# Fitting an antibody to the helical face of an ABM domain protein

A surface that mixes charged, polar and hydrophobic side chains poses a chemical problem: a binder has to cover the oily parts without leaving buried polar groups short of partners. The target here, a bacterial ABM domain-containing protein, presented such a surface on a largely helical face.

Target sequence: MLVVVAVMKAKAGMEQELEKALKEMVPKVEAEKDTFVYTLHRAKKEPGKFLMYEKYTNKEALTQHSSTPYFMELFGKIGSMLDGAPVIDIYEDLVGIREKK

The binder was an antibody Fv, made of a heavy and a light variable domain.

Starting design: VH: QVQLQQSGPRLVRPSQTLSLTCAISGDSISTEFVHWSWIRQSPSRGLEWLGRTQYDGKFYNDYAVSVKSRITVNPDTSRNQFTLQLNSVTPEDTALYYCARRNIGSDSDEDSALDYWGQGTLVTVSS VL: QSALTQPASVSGSPGQSITISCTGTSSDVGVEGDVNWYQQHPDKAPKVLLYEDSKRPSGVSSRFSGSKSGNTASLTISGLQAEDQADYHCSSVDIAQRPVFGGGTKLTVL

The two are predicted to dock like this:
């Protein structure tokens, strides 16, 4: 599977607005058949720094996710909230433990 | 086999609307996971993406910032075509205009590439 | 100003190898950004030459190869032939899958 780590930083004073917009994105992704993980994280020591952890079947699934109407709407909304461009790193799954409850 | 056939006037006066049509055969304008784009080419700017339409339950459009205030892309399912409208043209809009397809579906081998192009239409903006 | 930087022209003799560079940023060319190359002969539409940095569509000669290092992609043409004389465009996409292009490179075969 394809793993994406997307880090986004808010401009000073936009921390809560960015968080709200990112939270609202998460349920819209639920219907994507080839997106298996889409979890928003907040940095513990840096206000307004967020990490989206994402898992896709393959690169085509990522391309389709980033071409959706709600993806375009999100980035149209948050563009003025961001302190610099998002930092996006892509990984391939190697090995992991079973998810514990 | 997918083919894109362009039509439209080659001469447009300043301040008027440039209007071009791209007719699709061998595919449908409403195929999911396909981007239908307009691109232009000039000596000063090279290839420049202008905008697209795409179908996902309904049509959604996206436009380049440089033309966003002046551009409309209109899909037409009944004629299996899409049009470019560029308002308030100036001589700087003189270019060779192309329509092109990008298939981002799971069955595409070339999902990052513009795999089919129209033949091109040279549009001159002049008095 | 093009989003991606290419040399304006390159030249070579038949049988030689030449390389065309395409430089962008970490968000379009770097890391996992897919770079496409298009060949365009005079009075013709561009045609896919390479996709996903180095993959060749069916019917494209193995004389055309692609590579990427950091924020720079490269197209290499080995065994240069007269019919290779054309314009070459690199392309990638931005975060919202909008195409971005280099300024184009005119290859002259001497």
């Amino acid at each position: 599977m394809l793993v994406v780590v997307a880090v986004m930083k808010a401009k000073a004073g936009m921390e809560q607005e960015l968080e709200k917009a990112l939270k609202e994105m998460v349920p819209k992704v639920e219907a994507e058949k080839d997106t298996f993980v889409y979890t928003l994280h907040r940095a513990k020591k840096e206000p307004g720094k967020f990490l989206m952890y994402e898992k896709y079947t393959n690169k085509e699934a990522l391309t389709q996710h980033s071409s959706t109407p709600y993806f375009m709407e999100l980035f149209g909304k948050i563009g003025s909230m961001l302190d610099g461009a998002p930092v996006i790193d892509i990984y391939e799954d190697l090995v992991g433990i079973r998810e514990k409850k | 086999q997918v083919q894109l056939q362009q039509s439209g006037p080659r001469l447009v006066r300043p301040s008027q609307t440039l209007s071009l049509t791209c007719a699709i055969s061998g595919d449908s304008i409403s195929t999911e996971f396909v981007h239908w784009s307009w691109i232009r080419q000039s000596p000063s700017r090279g290839l420049e993406w202008l905008g697209r339409t795409q179908y996902d339950g309904k049509f959604y459009n996206d436009y380049a910032v440089s033309v966003k205030s002046r551009i409309t892309v209109n899909p037409d399912t009944s004629r299996n075509q899409f049009t470019l409208q560029l308002n308030s043209v100036t001589p700087e809009d003189t270019a060779l205009y192309y329509c092109a397809r990008r298939n981002i579906g799971s069955d595409s081998d070339e999902d990052s590439a513009l795999d089919y192009w129209g033949q091109g239409t040279l549009v001159t903006v002049s008095s | 100003q093009s989003a991606l930087t290419q040399p304006a022209s390159v030249s070579g003799s038949p049988g030689q190898s030449i390389t065309i560079s395409c430089t962008g940023t970490s968000s379009d060319v770097g890391v996992e950004g897919d770079v496409n190359w298009y060949q365009q002969h005079p009075d013709k539409a561009p045609k896919v030459l390479l996709y996903e940095d180095s993959k060749r569509p069916s019917g494209v000669s193995s004389r055309f190869s692609g590579s990427k290092s950091g924020n720079t992609a490269s197209l290499t043409i080995s065994g240069l032939q007269a019919e290779d004389q054309a314009d070459y465009h690199c392309s990638s996409v931005d975060i919202a899958q909008r195409p971005v292009f280099g300024g184009g490179t005119k290859l002259t075969v001497l």

Residues are numbered sequentially along each chain rather than by an antibody scheme, and binder residues are marked heavy or light. On the target, the site ran from charged K59 and E60, through polar T63, Q64, S66 and S67, to hydrophobic P69, F71, M72 and F75, with P86, I88 and I90 alongside.

All structures and outcomes were computed, not measured by experiment. Each variant was made from and compared with the best design so far, called the reference.

## Heavy chain contacts along the helices

Against the starting reference, heavy Y60L was predicted to make a far poorer binder. The tyrosine, in CDR-H2, had rested on target P69, whereas the leucine variant could not be placed reliably on the target. Aromatic faces pair well with proline rings, so a branched side chain may have been a poor substitute. Tyrosine stayed.

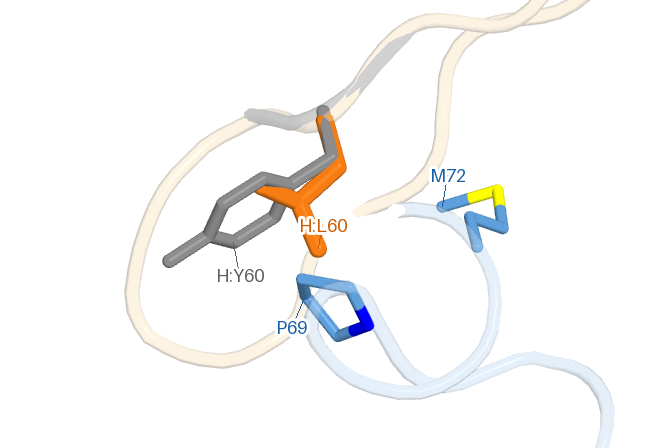
Heavy Y60L laid onto the earlier design's pose near target P69 and M72, with the old side chain gray, the new one orange and target residues blue. Here and below, any dashes link polar atoms that lie close in one sampled model; a bond that most other predictions lack is treated as absent in the text.

The binder bearing heavy I104N was modelled to engage the target far less tightly than the reference. This CDR-H3 isoleucine had lain against target T63 and Q64 while its backbone hydrogen-bonded to Q64. The variant had no dependable bound structure. Asparagine offers the same backbone groups, which suggested that the loss came from the side chain, through its packing or its influence on loop shape. The mutation was dropped.

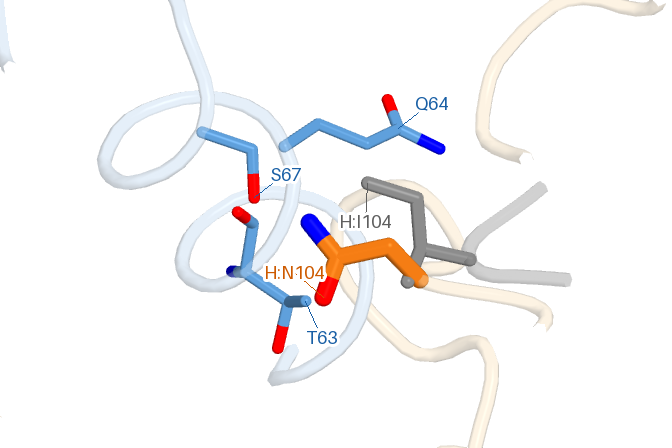
Heavy I104N laid onto the earlier design's pose, with target T63, Q64 and S67.

## Around the hydrophobic patch and target E60

The light A96Y variant was expected to lose a great deal of affinity. The alanine, in CDR-L3, had only grazed target S66 and F71, and with tyrosine the binder's position became uncertain. A large, rigid ring may have needed more room than the site offered. The reference was unchanged.

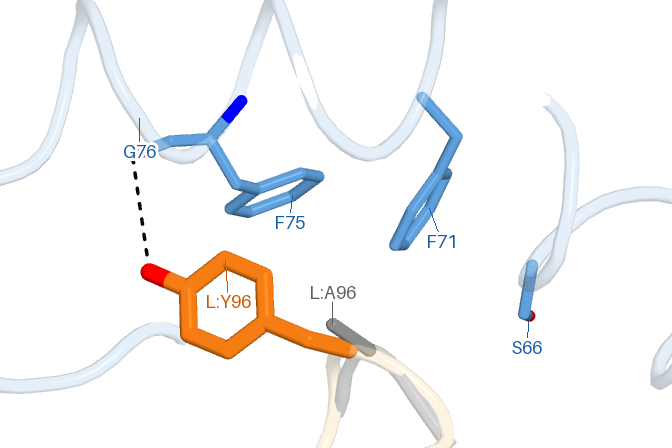
Light A96Y with target S66, F71, F75 and G76.

Following heavy Q54F and heavy D111F, made together, the binder was predicted to bind far more tightly. In CDR-H2, heavy Q54 had hydrogen-bonded to the backbone of target S67; the phenylalanine instead covered P69 and M72, both good partners for an aromatic ring. In CDR-H3, heavy D111 had held a negative charge close to target E60. Phenylalanine removed that charge, kept the contact and reached T63 too.

Nearby, heavy D56 met target P69 and light Q97 shifted from T63 to S67, while heavy H35 lost its hydrogen bond to S67 and heavy I104 its packing against Q64. Added hydrophobic contact and relief of repulsion were both plausible causes, and neither mutation could be credited alone. Both entered the new reference.

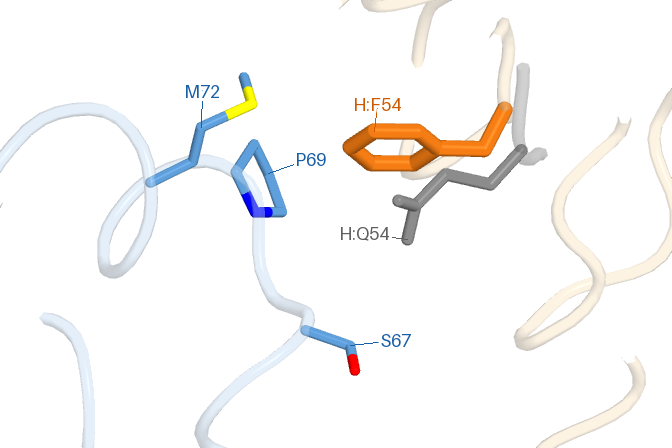
Heavy Q54F with target S67, P69 and M72.

Light A96V amounted to a predicted gain for binding. Where alanine had scarcely reached the target, valine nestled against F71, M72 and F75, and heavy I104 regained its packing on target Q64. Set beside the tyrosine result, this suggested a hydrophobic space with room for a modest enlargement only. Valine was carried forward.

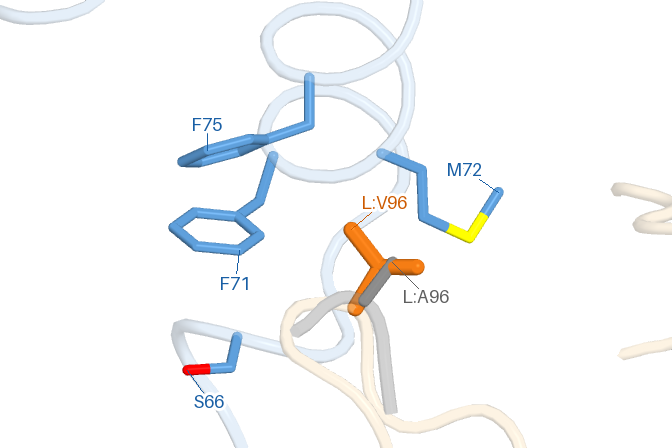
Light A96V with target S66, F71, M72 and F75.

Against this reference, heavy F111H with light I95V was predicted to leave a far poorer binder. Histidine kept the contact with target E60 but lost T63, which light Q97 picked up. In CDR-L3, light V95 still touched target F71 and F75, as isoleucine had. A more polar ring and a shorter aliphatic group might each have buried less hydrophobic surface, but the contacts hardly explained so large a loss. Neither mutation was kept.

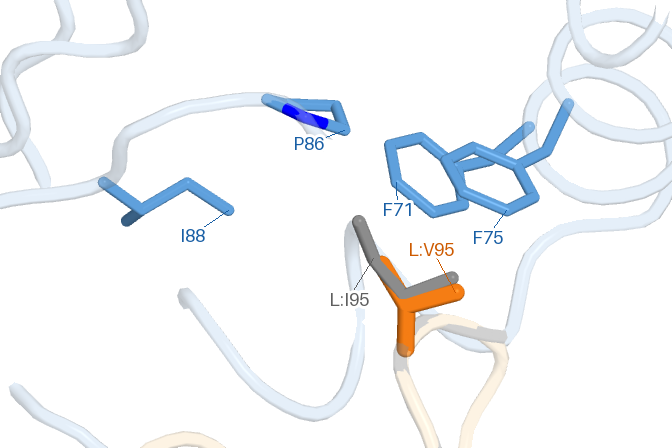
Light I95V with target F71, F75, P86 and I88.

## Side chains of CDR-H3 and CDR-H2

The binder bearing heavy S106K was computed to engage the target about as tightly as the reference. The CDR-H3 serine had brushed target E60 and Q64. Lysine lay along Q64 and formed a salt bridge with target D34, while light E52 came close to the like charge of target E60. That repulsion, or the cost of ordering and desolvating a lysine, may have cancelled the benefit. Serine stayed.

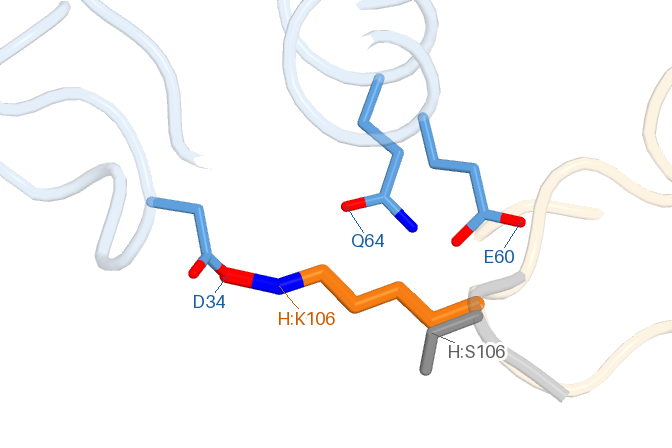
Heavy S106K with target D34, E60 and Q64.

The heavy Y60H variant was expected to keep roughly the affinity of the reference. Histidine sat on target P69 as tyrosine had, although heavy D56 lost its contact with that proline. Given the leucine result, a flat ring seemed to matter more here than the tyrosine hydroxyl. The reference retained tyrosine.

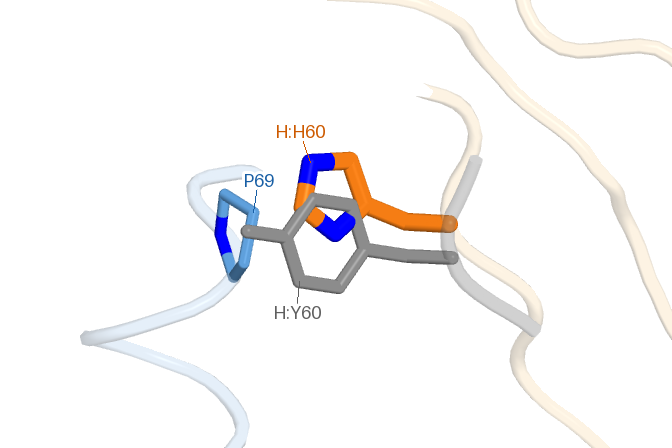
Heavy Y60H with target P69.

Following heavy F111I, the binder was predicted to bind less tightly. Phenylalanine had covered target E60 and T63, whereas isoleucine found no lasting contact. The backbone hydrogen bond to target Q64 passed from heavy I104 to heavy G105, and light E52 approached target E60. Hydrophobicity alone was apparently insufficient, and the reach and flat face of the phenyl ring probably counted. Phenylalanine stayed.

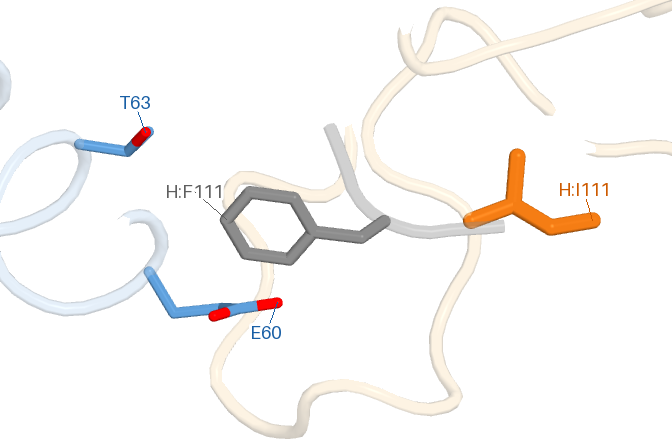
Heavy F111I with target E60 and T63.

## The polar middle of the site

Light Q97F came out as a large predicted loss for binding. The CDR-L3 glutamine had lain against target S66 and S67, and phenylalanine touched T63 and S66 instead. The ring still made contact, but it may have fitted badly among hydroxyl groups to which it could offer no conventional hydrogen bond. It was not carried forward.

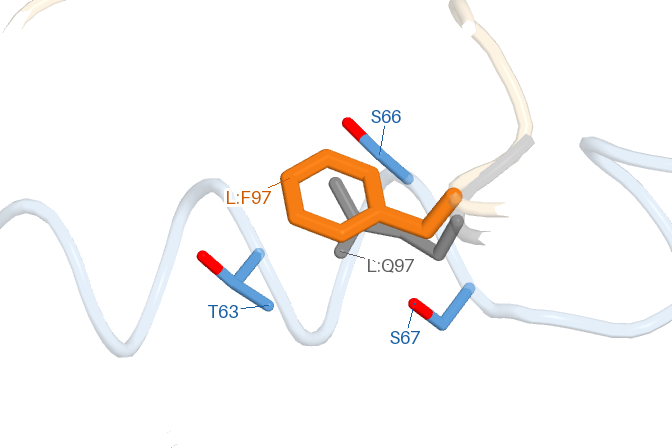
Light Q97F with target T63, S66 and S67.

Against the reference, heavy F33S was predicted to leave binding about unchanged. In CDR-H1, a ring resting on target Q64 gave way to a serine hydrogen-bonded to it. Light E32 gained a backbone hydrogen bond to target K59 and light Q97 touched T63, while light D34 lost its packing against K59. One kind of contact apparently compensated for another, and the reference kept phenylalanine.

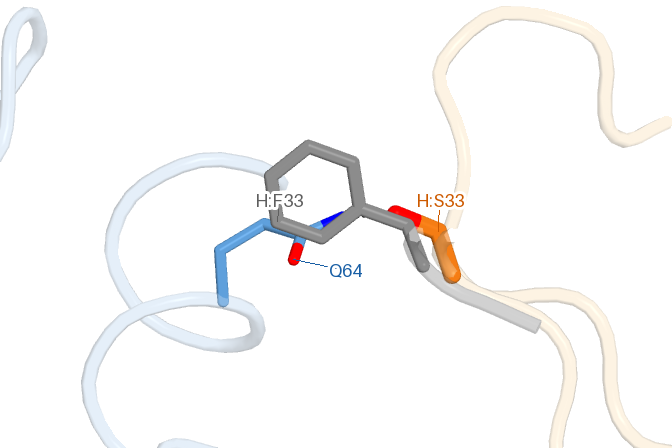
Heavy F33S with target Q64.

## Target K59 and the hydrophobic patch

The binder bearing light D34W and light V96H was modelled to engage the target less tightly than the reference. In CDR-L1, tryptophan lay against target K59 and E60 but gave up the aspartate's salt bridge to K59. Light H96 touched only F75, where valine had also reached F71 and M72.

The backbones of light V31 and G33 gained hydrogen bonds to target K59, but light E52 neared E60, heavy I104 lost its packing on T63 and Q64, and light I95 left F71. Either the missing charge pair or the poorer hydrophobic cover could have been responsible. Both mutations were dropped.

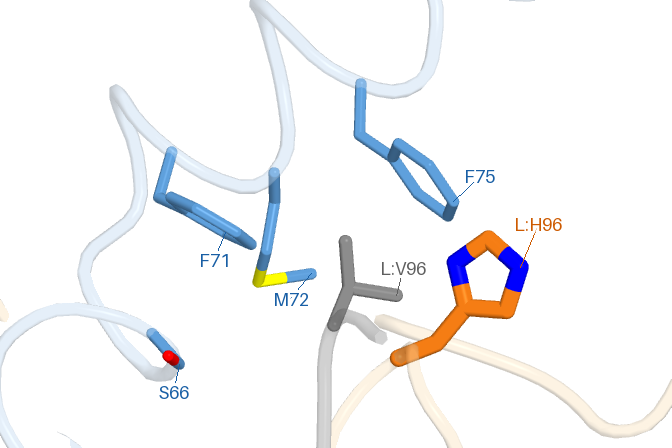
Light V96H with target S66, F71, M72 and F75.

The heavy R52G variant was expected to lose affinity. This CDR-H2 arginine had only skimmed target M72, and glycine made no stable contact. Changes also appeared across the chain boundary, where light I95 lost target F71 and light V96 lost M72. The arginine may therefore have supported the neighbouring loop, or glycine may have loosened the local backbone. Arginine stayed.

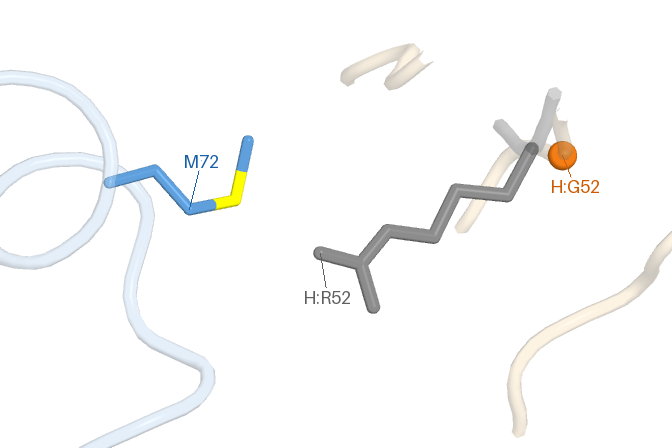
Heavy R52G with target M72.

Following light E32Y, the binder was predicted to bind more tightly. The CDR-L1 glutamate had lain against target I88 and I90, hydrophobic strand residues that offer a carboxylate little. Tyrosine instead packed against L62 and S66 and made a backbone hydrogen bond to K59, while light Q97 gained contact with T63. Glutamate had made that backbone bond in some earlier models, so the neutral ring and its packing were the likelier source of the gain. This variant became the reference.

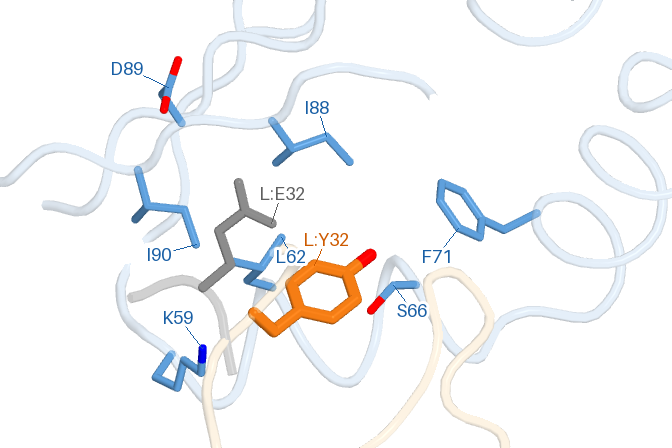
Light E32Y with target K59, L62, S66, F71, I88, D89 and I90.

## CDR-L3 and the target serines

Light Q97G amounted to a large computed loss for binding. In this reference, glutamine had fitted against target T63, S66 and S67 and hydrogen-bonded to S66. Glycine hardly reached the two serines. Removing the side chain took away both packing and a polar partner, and may also have made the loop more flexible. Glutamine stayed.

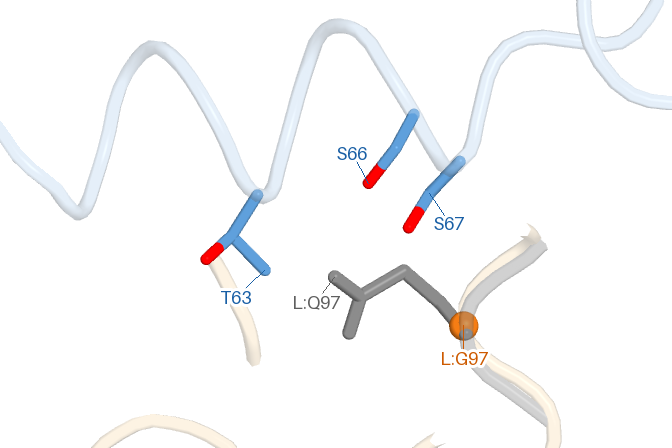
Light Q97G with target T63, S66 and S67.

Against the reference, light Q97M with light P99L was predicted to make a poorer binder. Methionine preserved the packing on target T63, S66 and S67 but lacked the hydrogen bond to S66. Neither proline nor leucine at light 99 had a persistent target contact. The result was consistent with a preference for the glutamine amide, although replacing proline could also have altered the loop. Neither mutation was kept.

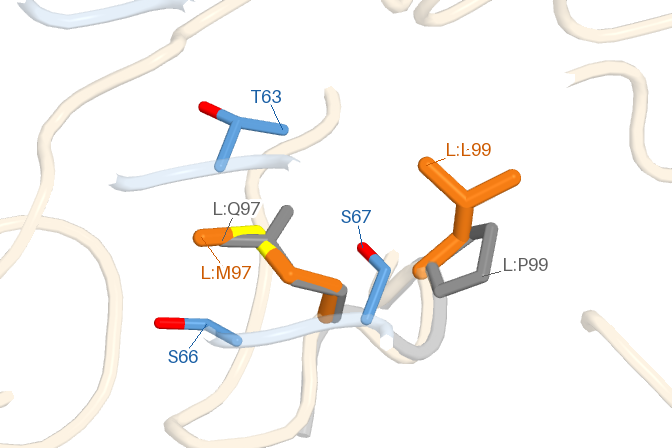
Light Q97M and light P99L with target T63, S66 and S67.

## The whole interface

The best design carried heavy Q54F, heavy D111F, light A96V and light E32Y. It was predicted to bind far better than the start, and its interface was modelled with confidence.

Final design: VH: QVQLQQSGPRLVRPSQTLSLTCAISGDSISTEFVHWSWIRQSPSRGLEWLGRTFYDGKFYNDYAVSVKSRITVNPDTSRNQFTLQLNSVTPEDTALYYCARRNIGSDSDEFSALDYWGQGTLVTVSS VL: QSALTQPASVSGSPGQSITISCTGTSSDVGVYGDVNWYQQHPDKAPKVLLYEDSKRPSGVSSRFSGSKSGNTASLTISGLQAEDQADYHCSSVDIVQRPVFGGGTKLTVL

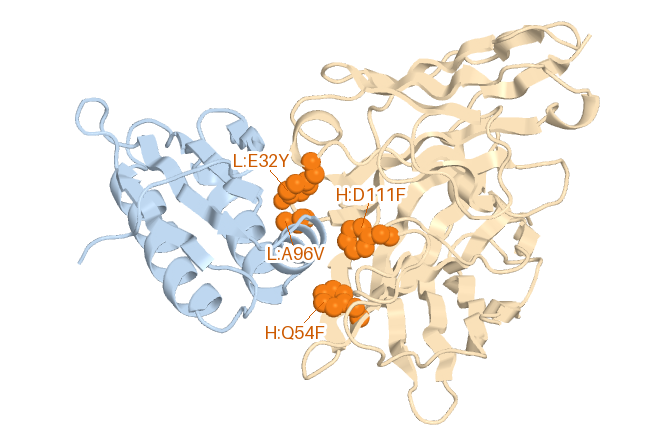
The whole final complex, with the target pale blue, the binder pale orange and the side chains that differ from the start as orange spheres.

Over the target's hydrophobic patch, the predictions favored rings near P69 and aliphatic side chains near F71 and F75. The rings were phenylalanine at heavy 54 and either tyrosine or histidine at heavy 60. The aliphatic groups were isoleucine at light 95 and a compact valine at light 96. Heavy 54 and light 95 were never changed alone, so their individual roles were less certain.

Along the polar and charged stretch, the predictions favored isoleucine at heavy 104 against target T63 and Q64, phenylalanine at heavy 111 over E60 and T63, tyrosine at light 32 beside L62, and glutamine at light 97 to pack and hydrogen-bond at S66. They also supported keeping heavy R52 and, more tentatively, the salt bridge from light D34 to target K59. Heavy 33 and heavy 106 each tolerated the one substitution tried.

The predictions argued against leucine at heavy 60, asparagine at heavy 104, isoleucine at heavy 111, a bulky ring at light 96 or 97, and glycine at heavy 52 or light 97. They also suggested keeping acidic side chains away from target E60 and from the hydrophobic strand residues.